The antibody Fv in this study covered a patch of β-strands and adjoining loops on a minor tail protein from unclassified Caudoviricetes. The patch mixed aromatic and aliphatic side chains with arginines and exposed stretches of backbone.

Target sequence, possibly a single domain of the protein: MNNATVTTKSASELVEGDVIIVPQTNIRAEVLLFWPAMTAPETHLEVAAVGPRGGRFALRLELTEELTVLS

Starting Fv: VH: EVQLVESGGGLVKPGGSLRLSCAASGFTLDNAWTNWVRQAPGKGLEWVGRIIGFGPGSPTDYAAPVKGRFTISRDDSKNTLYLQMNSLKSEDTAVYYCTTEKEDLDDGPLIDYWGQGTLVTVSS VL: QSVLTQPPSVSGAPGQRVTISCTGSSSNILGRHYLYWYQQLPGTAPKLIIYGSSYRPSGVPDRFSASKSGPSASLAITGLQAEDEADYYCQSDGPSSPFALVFGTGTKVTVL

Co-folded model of the target and the binder:
């Protein structure tokens, strides 16, 4: 049996609609929007996300952060 | 305990300006999505705008009737959300609520808070 | 701009079941988006009673339930009680998610 497609990408490679595992958690989140962090635009990304029950929140990620992506 | 408290409402003439504040206590805004929602007397709820995420420079969006006239900002060091309202019109008369929502990443309940509201009256 | 349409009022006797519909002016609003329901008791700020289309926050009685099917959603209140007399609003994200919130037109629930 194959597992569902699970890949890895850096935060710099995110696109809208990606489903990721929030770092250091087991929570799935769908990426809605992202932008360079104003306090550190060359190294960090801020991401608008929605959780599995429709809760909305934001993440701050280093651009080099390796993310688990679900397809 | 947990509170959002709006202030800065009042009577203003058309074309005038007001700045509303929404002070949070008992929790931190941090990564919460924060909104302004208004309700004209006897009418339903109308979304005004939001700011997503971590204070200055975070994306904002606005309802069409207020775009270009209203500006939302946050000062996370003061745990406070602001609404700058310029070029006010009579149709802006309403109670203005600030709201915040936050997913609990430890699989807890969704956090949803509303302030008590502050009245803005735009009248000659 | 997108509209979520609700009946202006519904009523029921204590103990009865009432439902409140919420219909998008565009199927894309309801078909892809989570829905939220708010209760507003007279003279008070709104309170969230349903999120993620069907989940209840802590402290909300299980006699409140909600469902979503295609372009339509509904809130049901069973075992209607006097304290349920309030205005109820559905809410969704706007067409350009997550940029805008759209509130429904509101429904007054009257307990007879």
């Amino acid at each position: 049996m194959n597992n569902a497609t699970v890949t890895t990408k850096s935060a710099s490679e995110l696109v809208e609609g990606d489903v990721i595992i929030v770092p250091q958690t087991n929570i799935r989140a769908e990426v809605l929007l992202f932008w360079p962090a104003m306090t550190a635009p060359e190294t960090h990304l801020e991401v608008a996300a929605v959780g599995p029950r429709g809760g909305r929140f934001a993440l701050r990620l280093e651009l080099t952060e390796e993310l688990t992506v679900l397809s | 305990e947990v509170q959002l408290v709006e202030s800065g409402g009042g009577l203003v003439k058309p074309g005038g300006s007001l700045r509303l504040s929404c002070a949070a206590s008992g929790f931190t805004l941090d990564n919460a999505w924060t909104n302004w929602v208004r309700q004209a007397p006897g009418k339903g709820l109308e979304w005004v705008g939001r700011i997503i995420g971590f204070g200055p420079g975070s994306p904002t969006d606005y309802a069409a009737p207020v775009k270009g006239r209203f500006t939302i900002s946050r000062d996370d060091s003061k745990n406070t959300l602001y609404l700058q309202m310029n070029s006010l019109k009579s149709e802006d008369t309403a109670v203005y609520y600030c709201t915040t929502e936050k997913e609990d990443l430890d699989d807890g309940p969704l956090i949803d808070y509303w302030g008590q509201g502050t009245l803005v009256t735009v009248s000659s | 701009q997108s509209v979520l349409t609700q009946p202006p009022s519904v009523s029921g006797a204590p103990g009865q079941r009432v439902t409140i519909s919420c219909t998008g002016s565009s199927s894309n609003i309801l078909g892809r988006h989570y829905l939220y329901w708010y209760q507003q008791l007279p003279g008070t700020a709104p309170k969230l009673i349903i999120y993620g289309s069907s989940y209840r926050p802590s402290g909300v009685p299980d006699r409140f339930s909600a469902s979503k099917s295609g372009p339509s959603a509904s809130l049901a209140i069973t075992g209607l009680q006097a304290e349920d007399e309030a205005d109820y609003y559905c809410q969704s994200d706007g067409p350009s998610s997550p940029f805008a919130l759209v509130f429904g037109t509101g429904t007054k629930v009257t307990v007879l």

All structures and binding outcomes here were computed, and no affinity was measured. The prefixes H: and L: mark the binder's heavy and light chains, numbered sequentially rather than by an antibody scheme; target residues have no prefix.

In the starting model, H:N31 and H:W33 hydrogen-bonded to the backbone of A58 and F57. H:E101 and L:D93 formed salt bridges with R56, while H:E103 and H:D107 paired with R53. Each mutant was made from, and compared with, the best design so far, called the reference.

The first mutant combined H:F54→W, H:P56→R and L:F99→L, and was predicted to strengthen binding. In CDR-H2, the tryptophan lay against E46, A58, L59 and R60, as the phenylalanine had, and the arginine rested on M38, which the proline had only grazed. The leucine in CDR-L3 kept the contact with L33. A broader ring and a longer side chain may have buried more surface, although no replacement was tested alone. This mutant became the reference.

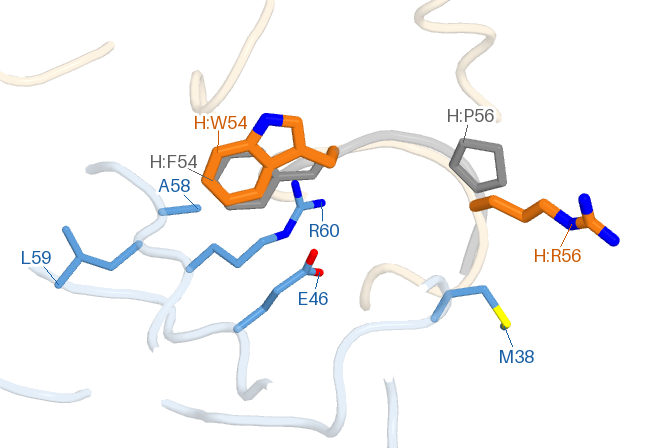
H:F54→W and H:P56→R beside M38, E46, A58, L59 and R60, with old side chains in gray, new ones in orange and target residues in blue. Each close-up shows one of several predicted models, with close polar atoms joined by dashes; the text follows the consensus of the predictions, so the two can differ.

With H:P109→R and L:L101→R, predicted affinity was essentially unchanged. The CDR-H3 proline had brushed R53, but its replacement found no steady partner. The CDR-L3 arginine put a positive charge near R56, where the leucine had made slight contact. H:E101 lost its hydrogen bond to the R56 backbone and H:E103 its salt bridge, so the contacts looked poorer than the outcome. The reference was kept.

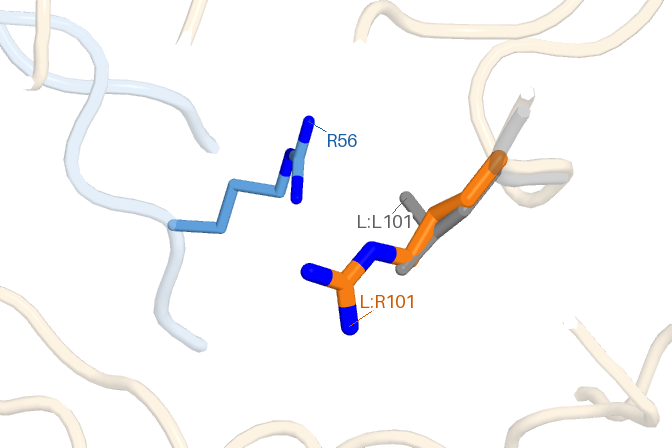
L:L101→R next to R56.

H:E103→G also left predicted affinity about where it was. Removing this CDR-H3 side chain gave up the salt bridge to R53 and the contacts with G55 and F57, and several backbone hydrogen bonds elsewhere disappeared. In exchange, the glycine bonded to the R56 backbone, H:L105 reached T25 and L59, and H:D107 met P52. The loop apparently compensated by rearranging. The glycine was not retained.

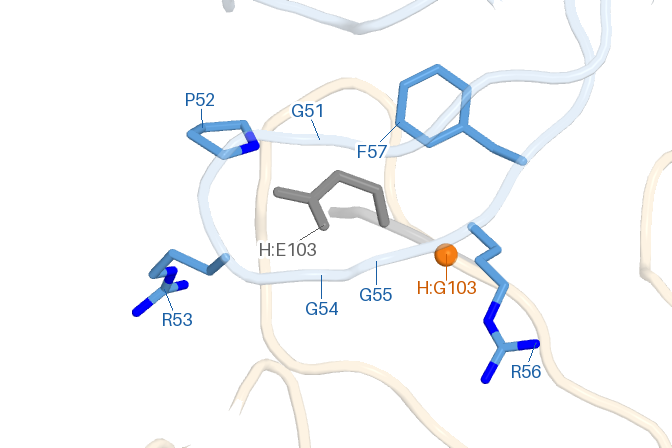
H:E103→G and the target segment from G51 to F57.

H:I52→A, in CDR-H2, gave a higher predicted affinity. The isoleucine had pressed against W35 and A48, whereas the alanine only skimmed W35 and A58. However, H:G57 gained a backbone hydrogen bond to W35, H:E103 reached G51, and L:P98 shifted from L32 to L33. Trimming a branched side chain probably let the loop settle better against the strands. This became the new reference.

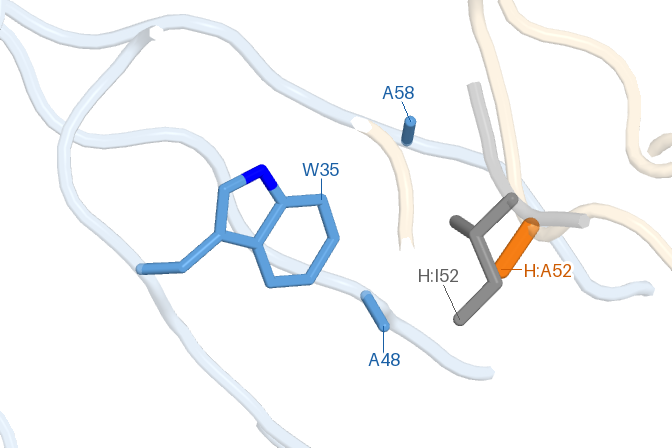
H:I52→A with W35, A48 and A58.

Together, H:W33→M, H:A52→D and H:S58→W were predicted to weaken binding greatly. The methionine in CDR-H1 still touched R56 and F57, but lacked the tryptophan's contact with A48 and its hydrogen bond to the F57 backbone. Neither CDR-H2 replacement held a steady contact, where the old residues had both grazed W35, and H:N31 loosened its hold on A58. Losing the indole, placing a charge by a nonpolar surface and adding bulk could each have contributed. The mutant was discarded.

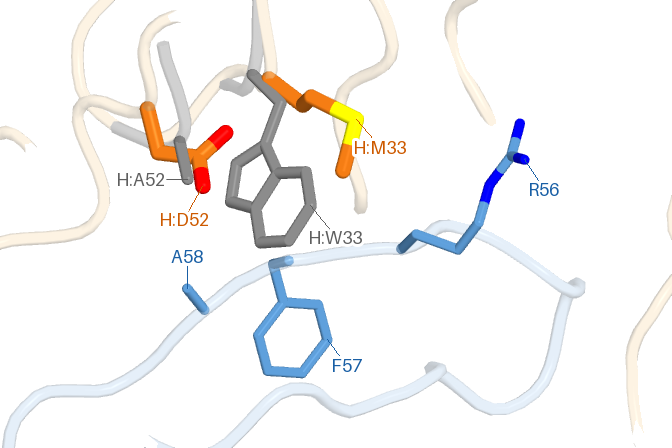
H:W33→M and H:A52→D near R56, F57 and A58, with the old binder laid onto the new pose.

For the mutant carrying H:E101→L, L:D93→Q and L:P98→I, predicted affinity was far lower. In the reference, both acidic residues had engaged R56 and the proline had lain on L33. The mutant could not be placed reliably on the target, so its contacts were unknown. Removing both carboxylates around an arginine was a plausible cause, but the loss of proline could also have altered CDR-L3. The reference stood.

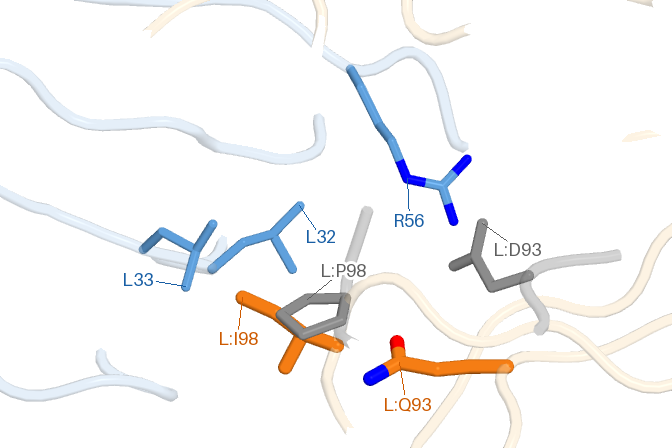
L:P98→I and L:D93→Q with L32, L33 and R56.

The single replacement H:P59→L sharply lowered predicted affinity and was dropped. Leucine lay against W35 just as proline had, and L:P98 even gained a contact with L32, so the contacts did not explain the loss. Proline restricts the backbone and may have held CDR-H2 in a suitable shape.

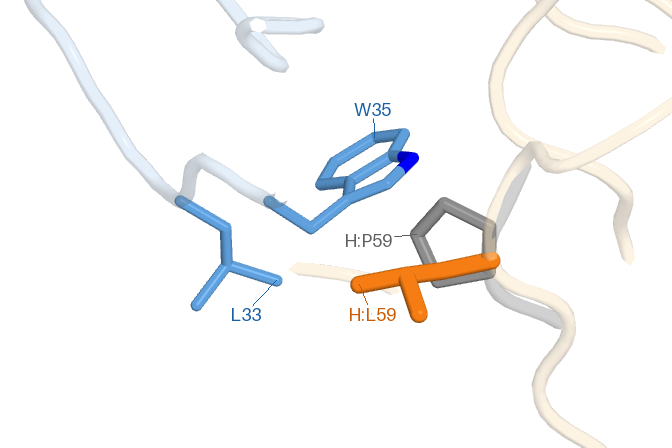
H:P59→L beside L33 and W35.

Combining H:G57→I, H:L105→F and H:L110→F was predicted to weaken binding severely. Previously, the glycine backbone had bonded to W35, H:L105 had touched I27 and F57, and H:L110 had covered G55. No dependable binding arrangement emerged for the mutant. All the replacements added bulk, and a branched residue often cannot adopt glycine's backbone angles, but the cause could not be assigned. None was kept.

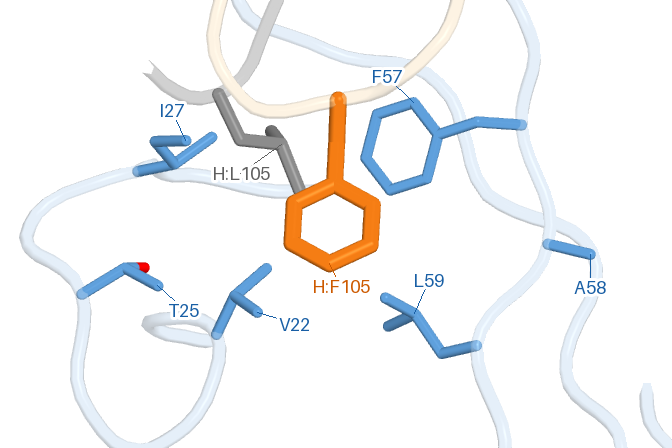
H:L105→F among V22, T25, I27, F57, A58 and L59.

L:P98→E made little difference to predicted affinity. The glutamate preserved the proline's contact with L33 and extended to L32, presumably through its methylene groups, but gained no charged partner. This CDR-L3 position evidently did not require a proline, though the reference kept it.

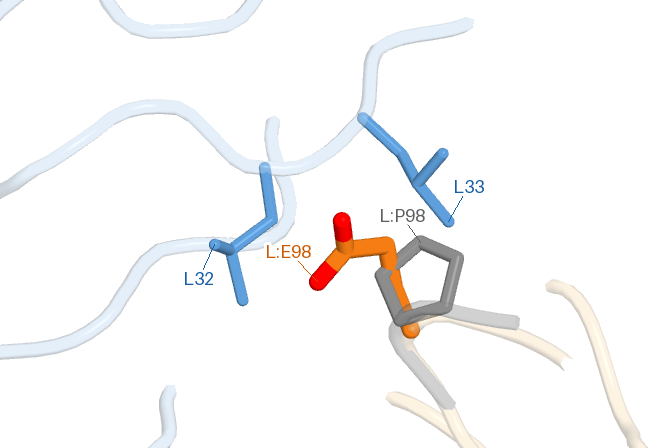
L:P98→E against L32 and L33.

H:S58→I produced a much lower predicted affinity. The serine had lightly touched W35 and E46; the isoleucine leaned more firmly on W35, and L:P98 gained L32. These added contacts did not account for the result. As with the earlier tryptophan here, a large side chain may have distorted CDR-H2. Serine stayed.

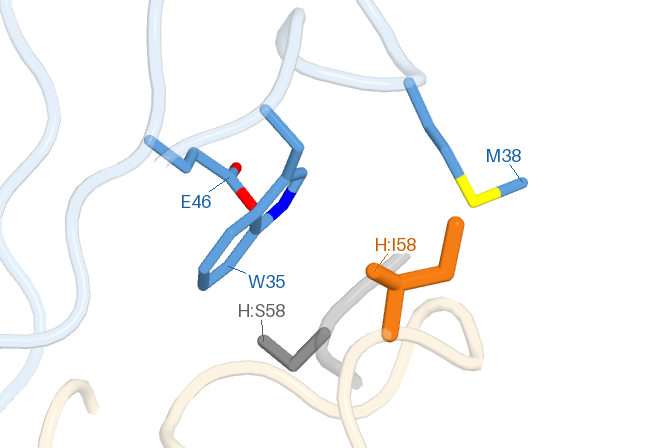
H:S58→I near W35, M38 and E46.

After H:I111→V, predicted affinity hardly moved. Neither residue at this CDR-H3 position made steady contact with the target, and only the contact of H:E103 with G51 was lost. Removing a methylene group away from the interface seemed of little consequence, and the reference was unchanged.

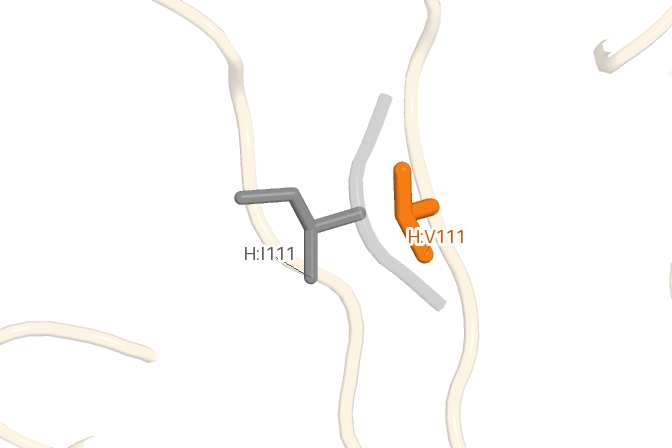
H:I111→V, with no target residue close enough to be drawn.

The pair H:G57→F and H:K102→Y was predicted to weaken binding substantially. The phenylalanine reached M38 but gave up the glycine's backbone hydrogen bond to W35. In CDR-H3, the lysine had grazed R56 and F57, and the tyrosine grazed only R56. Both mutants lacking H:G57 had now fared badly, suggesting that the loop needed glycine there, although neither isolated it. This pair was set aside.

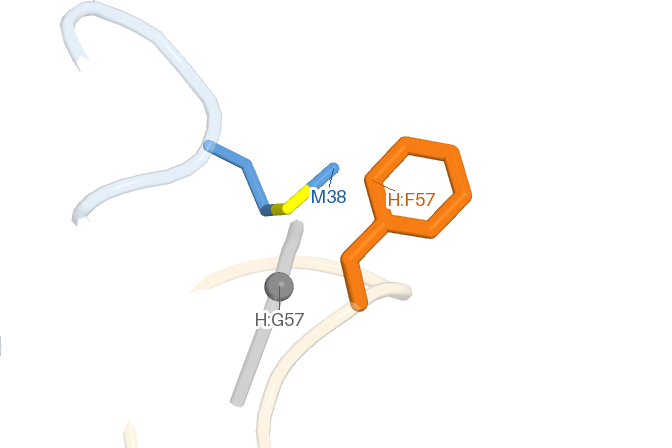
H:G57→F next to M38.

With H:S58→A and H:E103→M, predicted affinity rose. The alanine kept a light touch on W35, consistent with a position suited to small residues. The methionine surrendered the glutamate's salt bridge to R53 and hydrogen bond to G55, and lay on F57 and I27, the latter taken over from H:L105. A flexible nonpolar chain may have suited these hydrophobic neighbors, but either replacement could have supplied the gain. Both entered the reference.

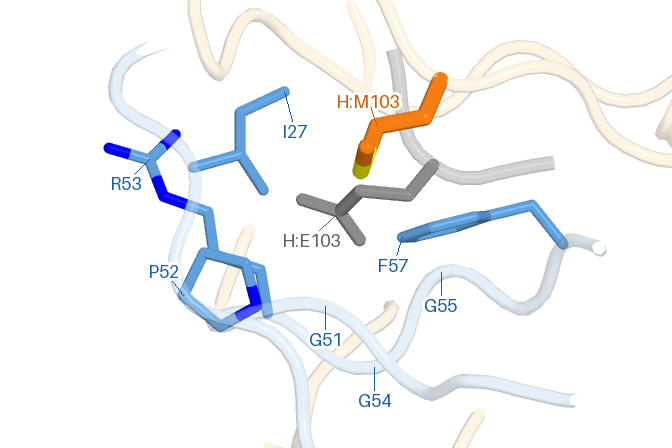
H:E103→M with I27, F57 and the segment from G51 to G55.

H:M103→K had no appreciable effect on predicted affinity and was not adopted. The lysine lost the methionine's contacts with I27 and F57, and H:E101 lost its bond to the R56 backbone. Like the earlier glycine, this result suggested that no particular side-chain contact at H:103 was essential.

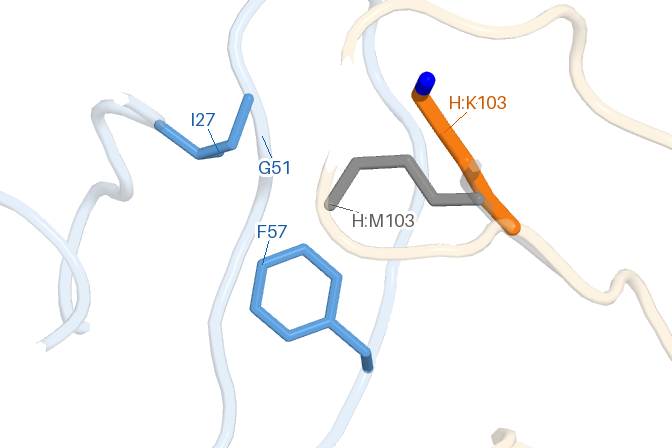
H:M103→K near I27, G51 and F57.

The replacement H:P109→S was predicted to strengthen binding. The proline had no steady contact in this reference, and the serine merely brushed R53, but the H:D107 backbone and framework residue L:Y51 both gained hydrogen bonds to that arginine. A small residue may have let CDR-H3 adjust around R53. Removing proline was perhaps not enough, since arginine here had brought no gain in an earlier double mutant. The serine was carried forward.

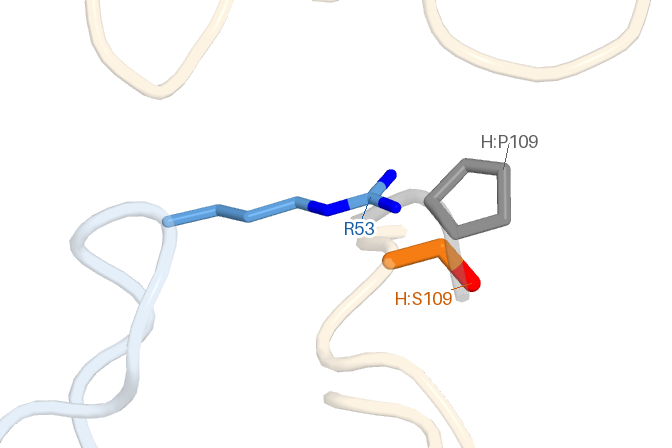
H:P109→S beside R53.

When H:R50→S was combined with H:M103→R, predicted affinity fell steeply. The serine made no steady contact, ending the seemingly unfavorable approach of H:R50 to R56, while the new arginine kept the methionine's contact with F57 but not G55. L:Y51 lost its bond to R53 and L:L99 left L33, despite new light-chain contacts with P52 and R56. Since lysine had been tolerated at H:103, H:R50 may have had a structural role, though this was not tested alone. The reference was retained.

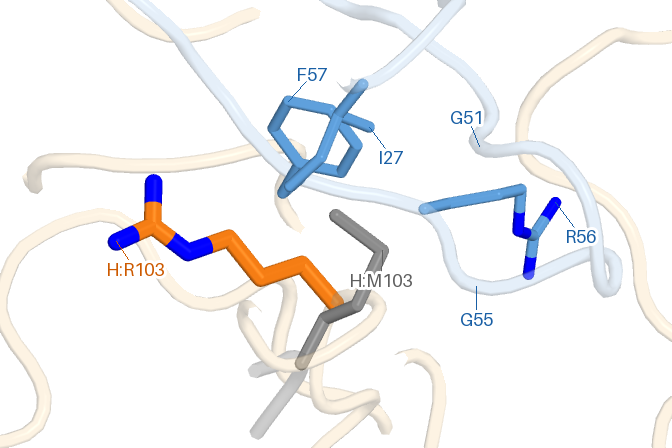
H:M103→R with I27, G51, G55, R56 and F57.

H:E101→L with H:G108→I, both in CDR-H3, gave about the same predicted affinity as the reference. The leucine only grazed R56, losing the glutamate's salt bridge and hydrogen bond, and H:D107 and L:Y51 lost their bonds to R53. The isoleucine rested on I27, P52 and R53, which glycine had scarcely reached. Nonpolar contact may have offset the polar losses, and H:E101 proved dispensable in this setting. Neither replacement was kept.

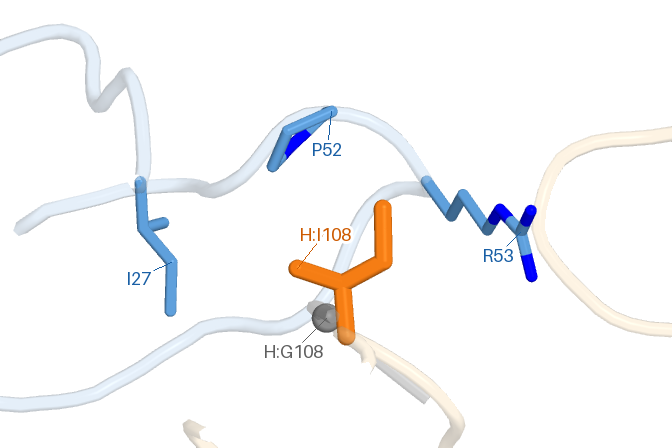
H:G108→I against I27, P52 and R53.

On its own, H:L105→F left predicted affinity roughly level. The leucine had skimmed T25 and I27, whereas the ring lay against V22, T25 and F57. The extra contact brought no clear benefit, and leucine stayed. This tolerance suggested that the earlier triple mutant containing it had suffered from its other replacements or their combination.

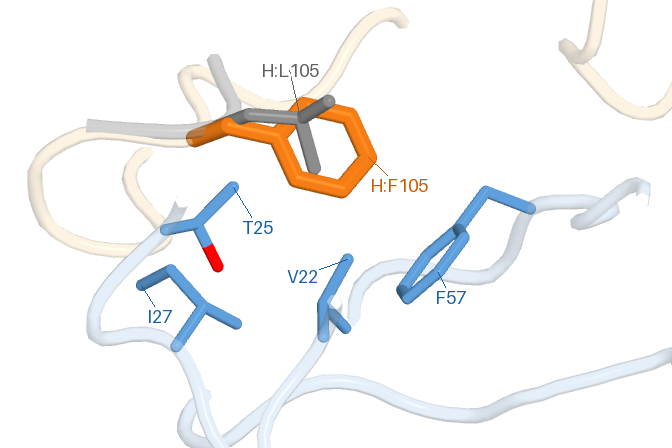
H:L105→F with V22, T25, I27 and F57.

The best design overall carried H:I52→A, H:F54→W, H:P56→R, H:S58→A, H:E103→M, H:P109→S and L:F99→L. Its predicted affinity was far higher than that of the starting Fv, and its interface was modelled with confidence.

Final Fv: VH: EVQLVESGGGLVKPGGSLRLSCAASGFTLDNAWTNWVRQAPGKGLEWVGRIAGWGRGAPTDYAAPVKGRFTISRDDSKNTLYLQMNSLKSEDTAVYYCTTEKMDLDDGSLIDYWGQGTLVTVSS VL: QSVLTQPPSVSGAPGQRVTISCTGSSSNILGRHYLYWYQQLPGTAPKLIIYGSSYRPSGVPDRFSASKSGPSASLAITGLQAEDEADYYCQSDGPSSPLALVFGTGTKVTVL

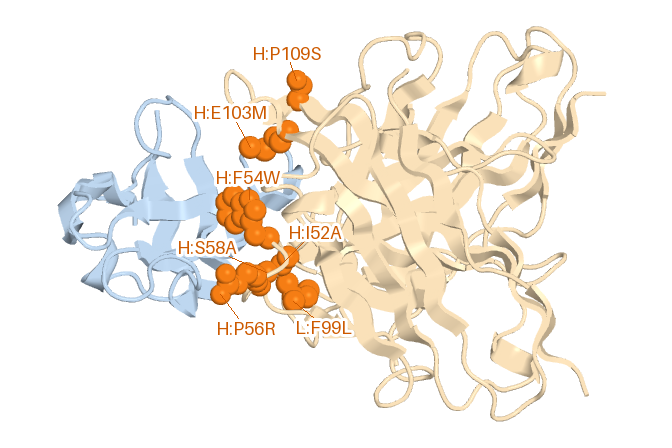
The final complex, with the target in pale blue, the binder in pale orange and side chains that differ from the start as orange spheres.

On this target, the predictions favored a binder that combined backbone hydrogen bonds with aromatic cover along the strands. H:N31 bonded to A58, H:W33 bonded to F57 while covering L32, A48 and R56, and H:W54 spanned E46 and A58 to R60. At the edges, H:R56 met M38 and L:L99 met L33. The target's central arginines were served by acids and tyrosines: L:D93, H:E101 and L:Y36 at R56, and L:Y51, L:Y55 and the H:D107 backbone at R53, with L:Y34 alongside. Several of these residues were never varied, so their importance was inferred from contacts alone.

Near W35, the predictions favored a compact CDR-H2, with alanine at H:52, a small residue at H:58, proline at H:59 and probably glycine at H:57. CDR-H3 favored serine at H:109 and tolerated more variety at H:103, H:105 and H:111. The changes to avoid were added bulk from H:57 to H:59 and, on the less certain evidence of combined replacements, loss of H:W33, H:R50 or both acidic partners of R56.